# Nanobody replacements against the bacterial very short patch repair endonuclease

The target was the very short patch repair endonuclease from bacteria: MDIFTPEKRSELMRKVKTSSTGPEVKLRRLLRVAGIRGYRIKNNLPGRPDVVFPKRKVAIFVDGCFWHGCPVCNKKPKTNAEFWRRKIKENRQRDARVDELLARQGWSVVRIWEHELKKAPQEAVARVIRALEGRSGL

The starting nanobody, numbered sequentially along its chain, was: QVQLQESGGGLVQAGGSLRLSCAVSGINFKKYNFYWYRQAPGKQRELVAIIHRRGYTIYADSAKGRFTISRDNTKNTVYLQMDNLKPEDTAVYYCNAERKRVKYWGQGTQVTVSS

Folding the sequences together gives this model.
């Protein structure tokens, strides 16, 4: 019998919703190729950013274009439009709260869309470089 | 006085090669990251390649395998070797130098690839 705790079930559902070769893996590969060091992928920060740079206090999220309501992709649900509109709104509100919490802790937040990583990975890396170099050594 | 002077553009047939140069003066070249951008008529400017101050390189998918960015810290020059050129590579190519929040741009050099 497969009995999951609420935390385990939530983690499994999140993993099912993301690609196994997903944009988070692509971002980490690009950071390695770019020689960008000093990041961690495990953390207890608000929202659990996909990549964090503790010394520079930069937090990076890779946002799913559907789940976070990407304005460029303009994806619309095919069914249950009211349910998904509400879910996307909730996700956007959660993102804003997470960004505020991180900012209050002194973190800079970089949010990169999945489509940006697919279509312009070099632009995503450039944004990371600029965020890191824009930080003082506080 | 900071100057970024691009050269090496021109007209080339599809399948041909060009080498762009960006000669840099007025900055501490070794401390800067360098970027090649391009802009075709009526299109948004796009980032083609990055070379980090430590020598690491990143490419746009459209350039990967065909273009090579490099830097020569003794000559204060950044290069973009462009091989197997295609008509869609036609654009003005710009050199960009960045360090922290400081940015400098060259005037651009035209690349035209005919079919």
């Amino acid at each position: 019998m497969d009995i999951f705790t609420p935390e385990k079930r939530s983690e499994l559902m999140r993993k099912v919703k993301t690609s196994s070769t997903g944009p988070e893996v692509k971002l980490r590969r690009l950071l390695r190729v770019a020689g960008i060091r000093g990041y961690r992928i495990k953390n207890n920060l608000p929202g659990r950013p996909d990549v964090v740079f503790p010394k520079r206090k930069v937090a990076i999220f890779v946002d799913g274009c559907f789940w976070h309501g990407c304005p460029v992709c303009n994806k619309k649900p095919k069914t249950n439009a009211e349910f998904w509109r509400r879910k996307i709104k909730e996700n956007r509100q959660r993102d804003a709260r997470v960004d505020e919490l991180l900012a209050r802790q002194g973190w800079s937040v970089v949010r990169i869309w999945e489509h940006e990583l697919k279509k312009a990975p070099q632009e995503a890396v450039a944004r990371v470089i600029r965020a890191l170099e824009g930080r003082s050594g506080l | 006085q900071v100057q970024l002077q691009e050269s090496g553009g021109g007209l080339v047939q599809a399948g041909g090669s060009l080498r762009l140069s960006c000669a840099v003066s007025g900055i501490n070249f070794k401390k800067y990251n360098f970027y090649w951008y391009r802009q075709a008529p009526g299109k948004q400017r796009e980032l083609v390649a990055i070379i980090h101050r430590r020598g690491y390189t990143i490419y746009a998918d459209s350039a990967k395998g065909r273009f090579t960015i490099s830097r020569d810290n003794t000559k204060n020059t950044v290069y973009l070797q462009m091989d197997n050129l295609k008509p869609e590579d036609t654009a003005v190519y710009y050199c960009n130098a960045e360090r922290k929040r400081v940015k400098y741009w060259g005037q651009g050099t035209q690349v035209t690839v005919s079919s």

Every structure and effect described here came from a prediction model rather than from measurement.

## I to L at position 50, Y to K at position 56

In the binder's CDR2, I50 packed against target A126, and Y56 against target A34 and G35. The pair was predicted to diminish binding greatly, so the starting design remained the incumbent, the best so far. No reliable pose emerged. Reshaping one nonpolar contact and adding charge at another could each have contributed.

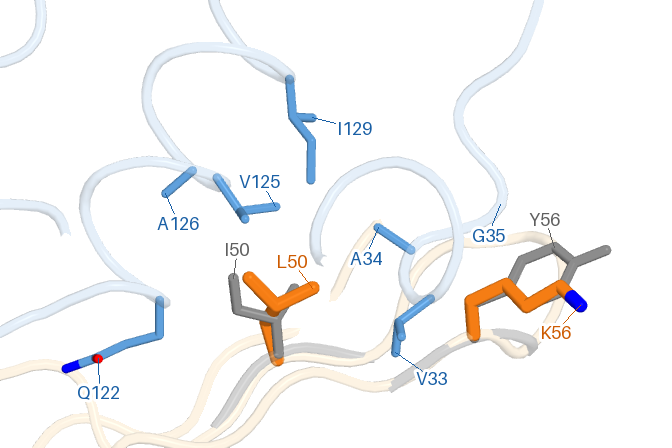
I to L at position 50 and Y to K at position 56, overlaid on the earlier pose near target A34, G35 and A126, with old side chains gray, new ones orange and target residues blue. Throughout, dashed lines are the polar contacts of just the one model drawn; the text counts only contacts that most of the models share.

## I to M at position 50, I to R at position 58, Y to F at position 59

Alongside I50 in CDR2, I58 lay against target V33, A34, Q122 and V125, while Y59 grazed Q122. The calculation strongly disfavored this candidate, and it was dropped. Its placement was uncertain, but charged arginine plausibly suited the largely nonpolar patch poorly.

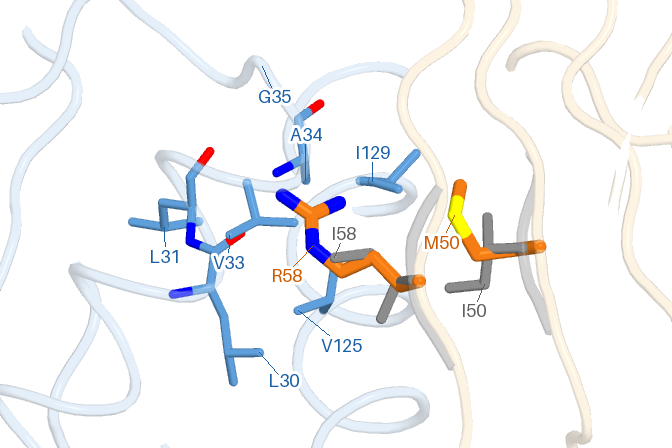
The replacements at positions 50 and 58 on the earlier pose, near target V33, A34 and V125.

## I to F at position 50, R to N at position 53

I50 rested on target A126, and R53, also in CDR2, formed a salt bridge with target E133. By the model, the candidate was far less likely to bind, and the incumbent stood. No dependable pose showed whether the bulky ring or the lost charge mattered more.

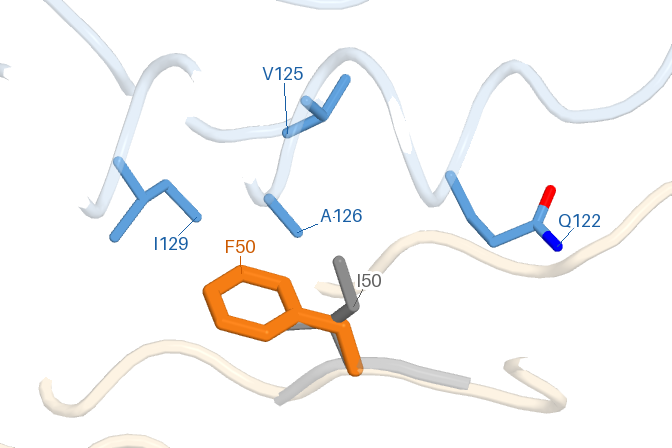
I to F at position 50 on the earlier pose, near target A126 and I129.

## R to W at position 53, Y to R at position 56, R to T at position 99

R53 paired with target E133 and Y56 covered target A34 and G35, whereas R99 in CDR3 had no consistent partner. Predicted binding fell steeply, and nothing was retained. The model could not place the candidate confidently, perhaps because two established contacts changed together.

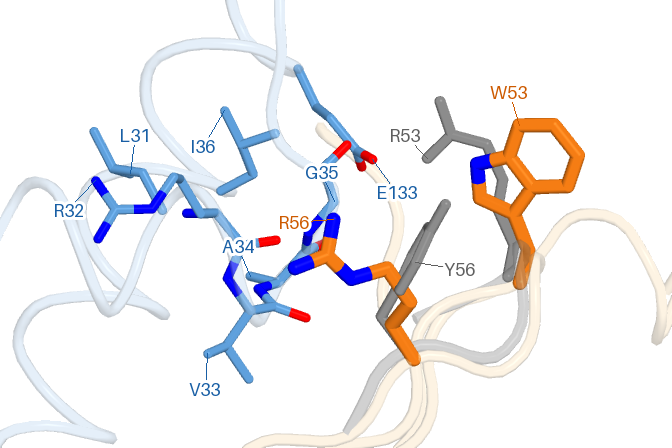
The replacements at positions 53 and 56 on the earlier pose, near target A34, G35 and E133.

## Y to R at position 56, Y to N at position 59, K to N at position 103

Y56 lay on target A34 and G35, Y59 brushed target Q122, and K103 in CDR3 sat near the similarly charged target R130. The set was heavily disfavored by the calculation and discarded. The pose was unresolved, and any relief of repulsion at position 103 apparently failed to offset the other changes.

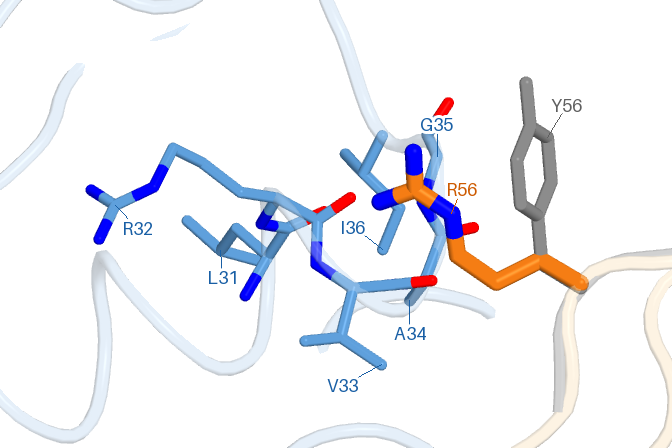
Y to R at position 56 on the earlier pose, near target A34 and G35.

## Y to W at position 35, Y to D at position 59

Y35 in CDR1 lightly touched target A126, I129 and R130, as Y59 did Q122. The incumbent survived a candidate that was much less likely to bind, by the model, and had no trustworthy pose. Such faint original contacts did not explain the loss.

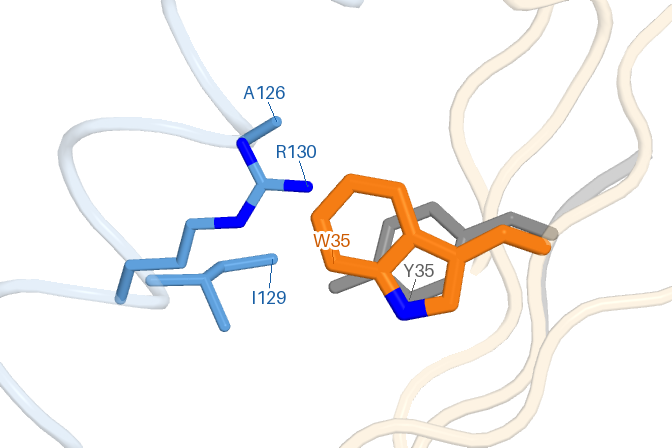
Y to W at position 35, beside target A126, I129 and R130.

## N to L at position 33, Y to T at position 56, Y to S at position 59

N33 in CDR1 skimmed target I129 and E133, Y56 packed against target A34 and G35, and Y59 grazed target Q122. These replacements were predicted to diminish binding sharply and were abandoned. Without a settled pose, the cause stayed unclear.

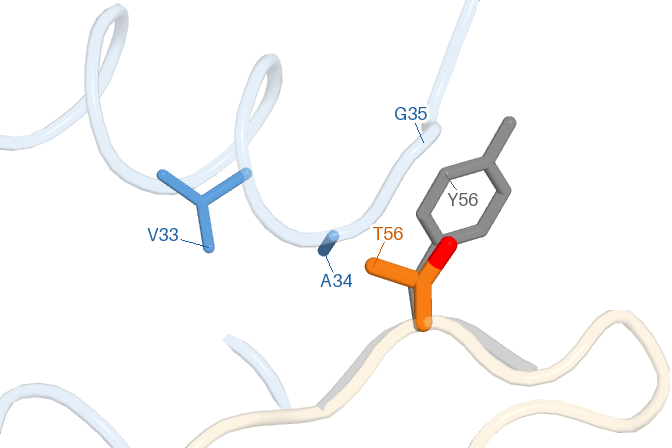
Y to T at position 56 on the earlier pose, near target V33, A34 and G35.

## I to L at position 50, K to V at position 103

I50 contacted target A126, and K103 lay close to target R130. The calculation strongly disfavored the pair, leaving the incumbent in place and giving no reliable pose. Since valine removed a potentially repulsive charge, suspicion fell on leucine, whose different branching may have fitted the target helix poorly.

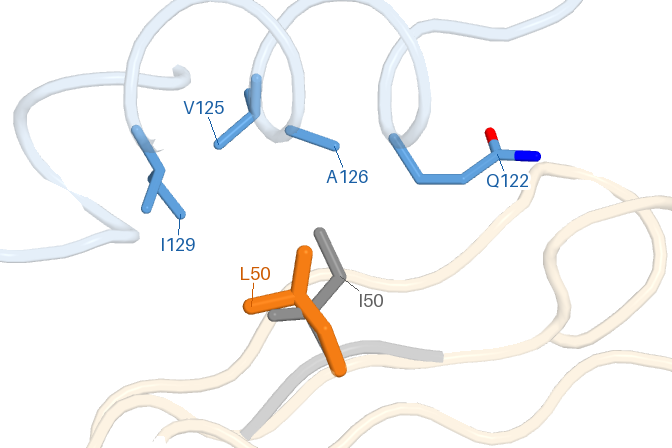
I to L at position 50 on the earlier pose, near target V125, A126 and I129.

## Y to R at position 35, T to V at position 57, E to D at position 98

Y35 brushed target A126, I129 and R130, T57 in CDR2 brushed target V33, and E98 in CDR3 formed a salt bridge with target R130. Binding became far less likely, by the model, and the candidate was set aside. Its pose was uncertain, though arginine at position 35 could have repelled target R130.

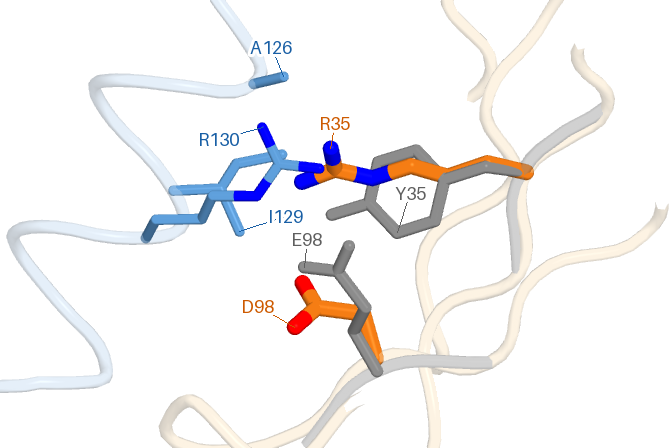
The replacements at positions 35 and 98 on the earlier pose, near target I129 and R130.

## K to G at position 100, V to A at position 102

In CDR3, K100 made only glancing contact with target E133, and V102 had no persistent partner. The pair was predicted to boost binding, and this candidate became the incumbent. G100 still grazed E133, and A102 remained without a partner. The contacts did not explain the gain, although smaller side chains may have let the loop settle more easily.

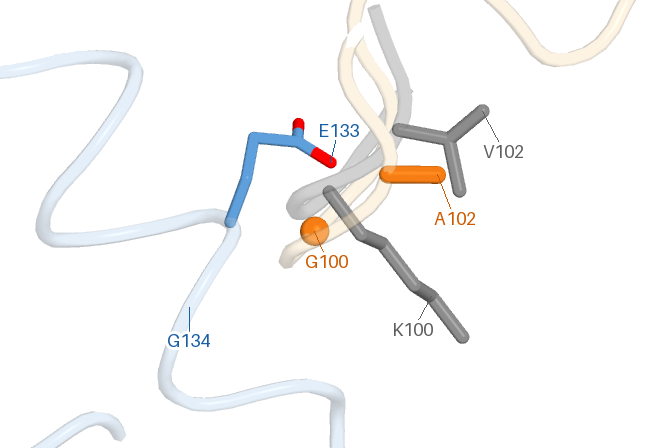
The replacements at positions 100 and 102, near target E133 and G134.

## I to K at position 58, E to P at position 98, G to R at position 100

I58 now packed against target V33, A34 and Q122, E98 lay against target R130 in a salt bridge, and G100 skimmed target E133. The candidate was strongly disfavored by the calculation and went no further. No firm pose was found. Lysine may have disrupted nonpolar packing, and proline may have constrained CDR3.

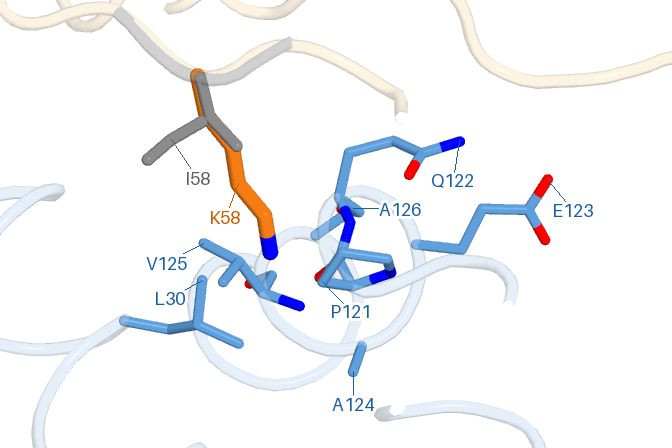
I to K at position 58 on the earlier pose, near target L30, Q122 and V125.

## I to Y at position 50, R to N at position 54, G to S at position 100

I50 sat on target A126, while R54 in CDR2 and G100 lightly touched target G35 and E133, respectively. Predicted binding diminished greatly, so the incumbent was kept. The placement was again unreliable, and tyrosine, like phenylalanine, may have been too bulky at position 50.

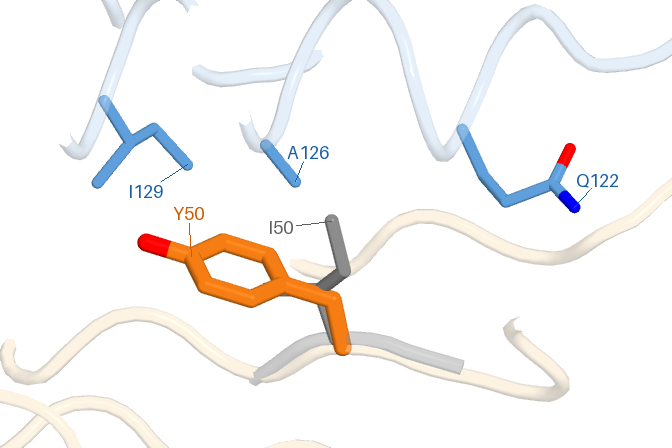
I to Y at position 50 on the earlier pose, near target Q122, A126 and I129.

## H to T at position 52, Y to G at position 56

In CDR2, H52 grazed target E133, and Y56 packed against target A34 and G35. The calculation favored this candidate, which took over as the incumbent. T52 lightly touched target A34 and I129, and G56 brushed V33 and A34. Binder I58 gained packing against target L30 and V125, although binder R53 approached the similarly charged target R56.

Removing two rings may have let CDR2 sit closer. The tyrosine was evidently dispensable here, so the earlier losses with lysine, arginine and threonine at position 56 may have reflected those side chains or their accompanying replacements.

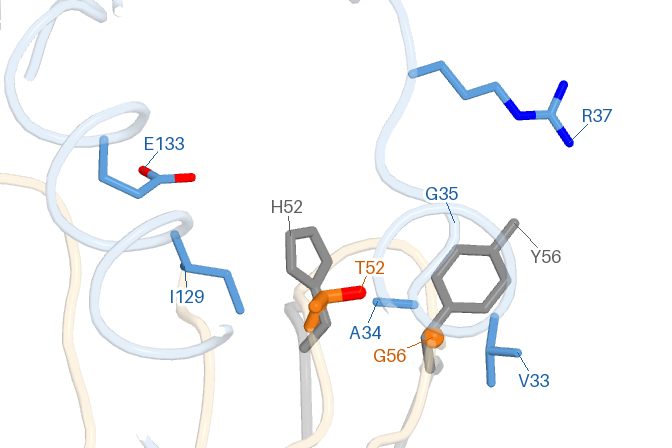
The replacements at positions 52 and 56, near target V33, A34, G35 and I129.

## T to Q at position 52, R to Y at position 99

T52 skimmed target A34 and I129, and R99 skimmed target E133. By the model, the candidate was less likely to bind, and it was not adopted. Yet Q52 hydrogen-bonded to the A34 backbone and packed against I129, Y99 still grazed E133, and binder R53 no longer lay near target R56. These seemingly helpful changes did not account for the decline, though the longer glutamine may have fitted less comfortably.

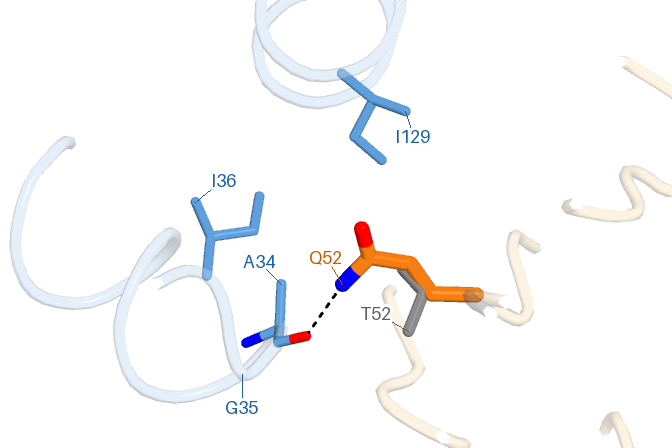
T to Q at position 52, beside target A34, I36 and I129.

## R to E at position 54, E to L at position 98, R to Q at position 99

R54 had no stable partner, E98 held its salt bridge with target R130, and R99 brushed target E133. Together the replacements were predicted to boost binding, and all entered the new incumbent. E54 packed against target G35, L98 lay against E133, and Q99 grazed E133 and S136. Binder T52 gained a hydrogen bond to the target A34 backbone, and I50 exchanged target I129 for Q122 and V125.

The salt bridge disappeared, as did a hydrogen bond from framework Y37 to target R130. Improved CDR2 seating, or less positive charge facing a basic target, may have outweighed those losses.

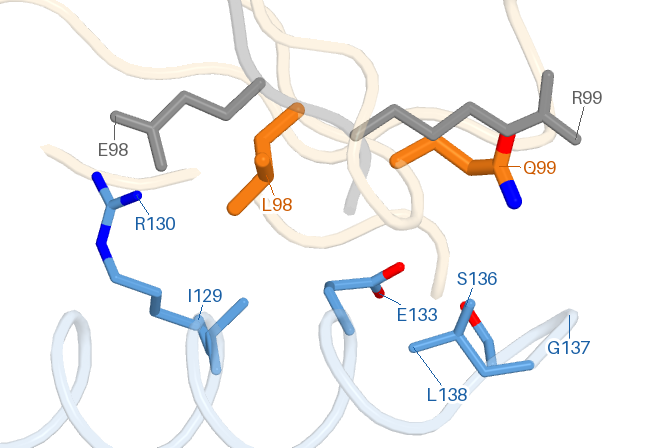
The replacements at positions 98 and 99, near target R130, E133 and S136.

## Y to D at position 35, R to F at position 53, T to S at position 57

Y35 lightly touched target A126 and I129, and T57 grazed target V33 and A34. R53 paired with target E133 while lying near target R56. The calculation heavily disfavored the set, and the incumbent stayed. No credible pose resulted. Losing the salt bridge or placing aspartate beside nonpolar residues could have been responsible.

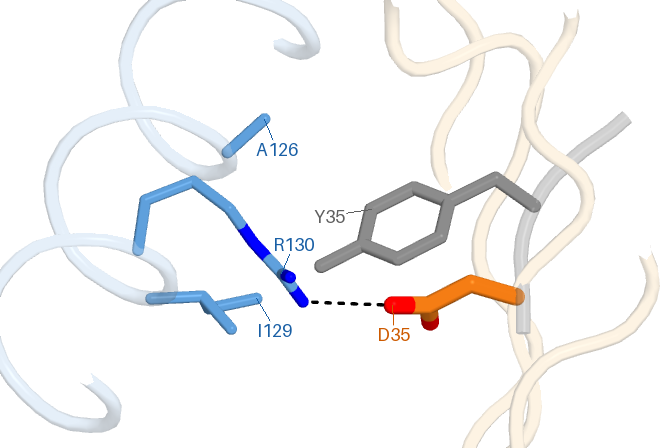
Y to D at position 35, beside target A126, I129 and R130.

## T to M at position 52, Y to Q at position 59

T52 packed against target A34 and hydrogen-bonded to its backbone, while Y59 brushed target Q122. This candidate was far less likely to bind, by the model, and was rejected. M52 packed against target A34, I36 and I129 without the hydrogen bond, and Q59 still grazed Q122. Binder I50 returned to target I129 at the expense of Q122 and V125, and E54 left target G35. The longer methionine may have pushed CDR2 out of position.

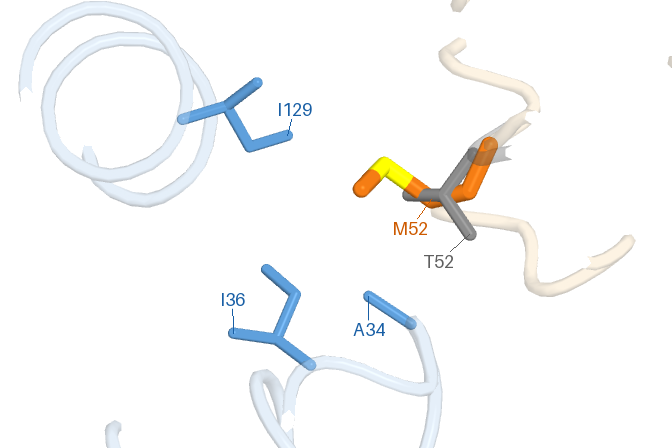
T to M at position 52, beside target A34, I36 and I129.

## E to K at position 54, I to T at position 58, L to N at position 98

E54 rested on target G35, L98 on target E133, and I58 on target L30, V33, A34, Q122 and V125. The replacements were predicted to diminish binding severely, and the incumbent was retained. The pose was undetermined, but the smaller, polar threonine probably could not fill the place of I58.

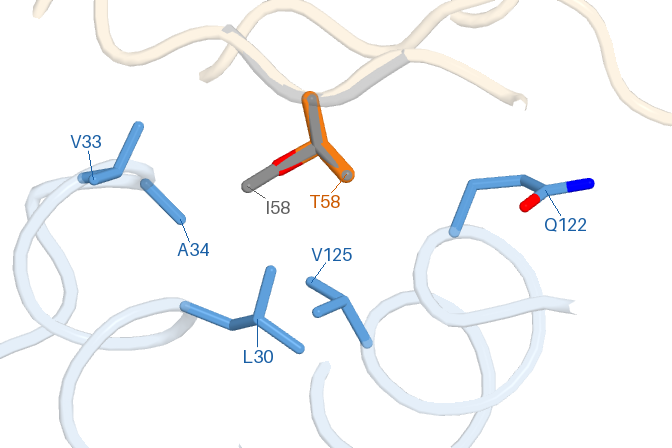
I to T at position 58 on the earlier pose, near target L30, V33, A34, Q122 and V125.

## The resulting design and the target's preferences

The best design was the incumbent formed by the replacements at positions 54, 98 and 99, which also carried T52, G56, G100 and A102. The calculation favored it strongly over the start and modelled its interface with confidence.

Its sequence was: QVQLQESGGGLVQAGGSLRLSCAVSGINFKKYNFYWYRQAPGKQRELVAIITREGGTIYADSAKGRFTISRDNTKNTVYLQMDNLKPEDTAVYYCNALQGRAKYWGQGTQVTVSS

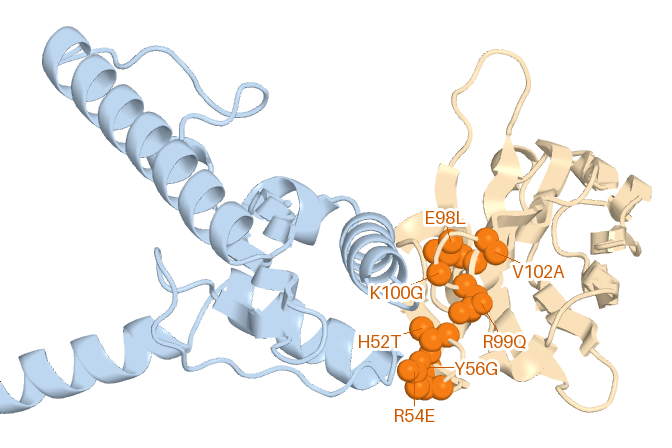
The whole final complex, with the target pale blue, the binder pale orange and side chains that differ from the start as orange spheres.

The predictions favored an interface centered on CDR2, with isoleucine at binder positions 50 and 58. I50 packed against target Q122, V125 and A126, and I58 against L30, V33, A34, Q122 and V125. In the framework, L47 packed against target Q122 and E123 and made a backbone hydrogen bond to Q122, which A60 also contacted.

Around target A34 and G35, the model preferred a short hydrogen-bonding threonine at position 52, glutamate at 54 and glycine at 56. Target E133 anchored the other side through a salt bridge with binder R53, hydrogen bonds with N33 and the G100 backbone, and packing with L98. The salt bridge to target R130 proved dispensable in that setting, and binder R53 and K103 remained near like charges.

The predictions argued against reshaping I50, placing polar or charged residues at position 58, lengthening T52, or giving up R53 or G100. Candidates that replaced Y35 or Y59 also fared badly, despite the light contacts of those residues. Because every candidate combined replacements, these preferences remained inferences about individual positions.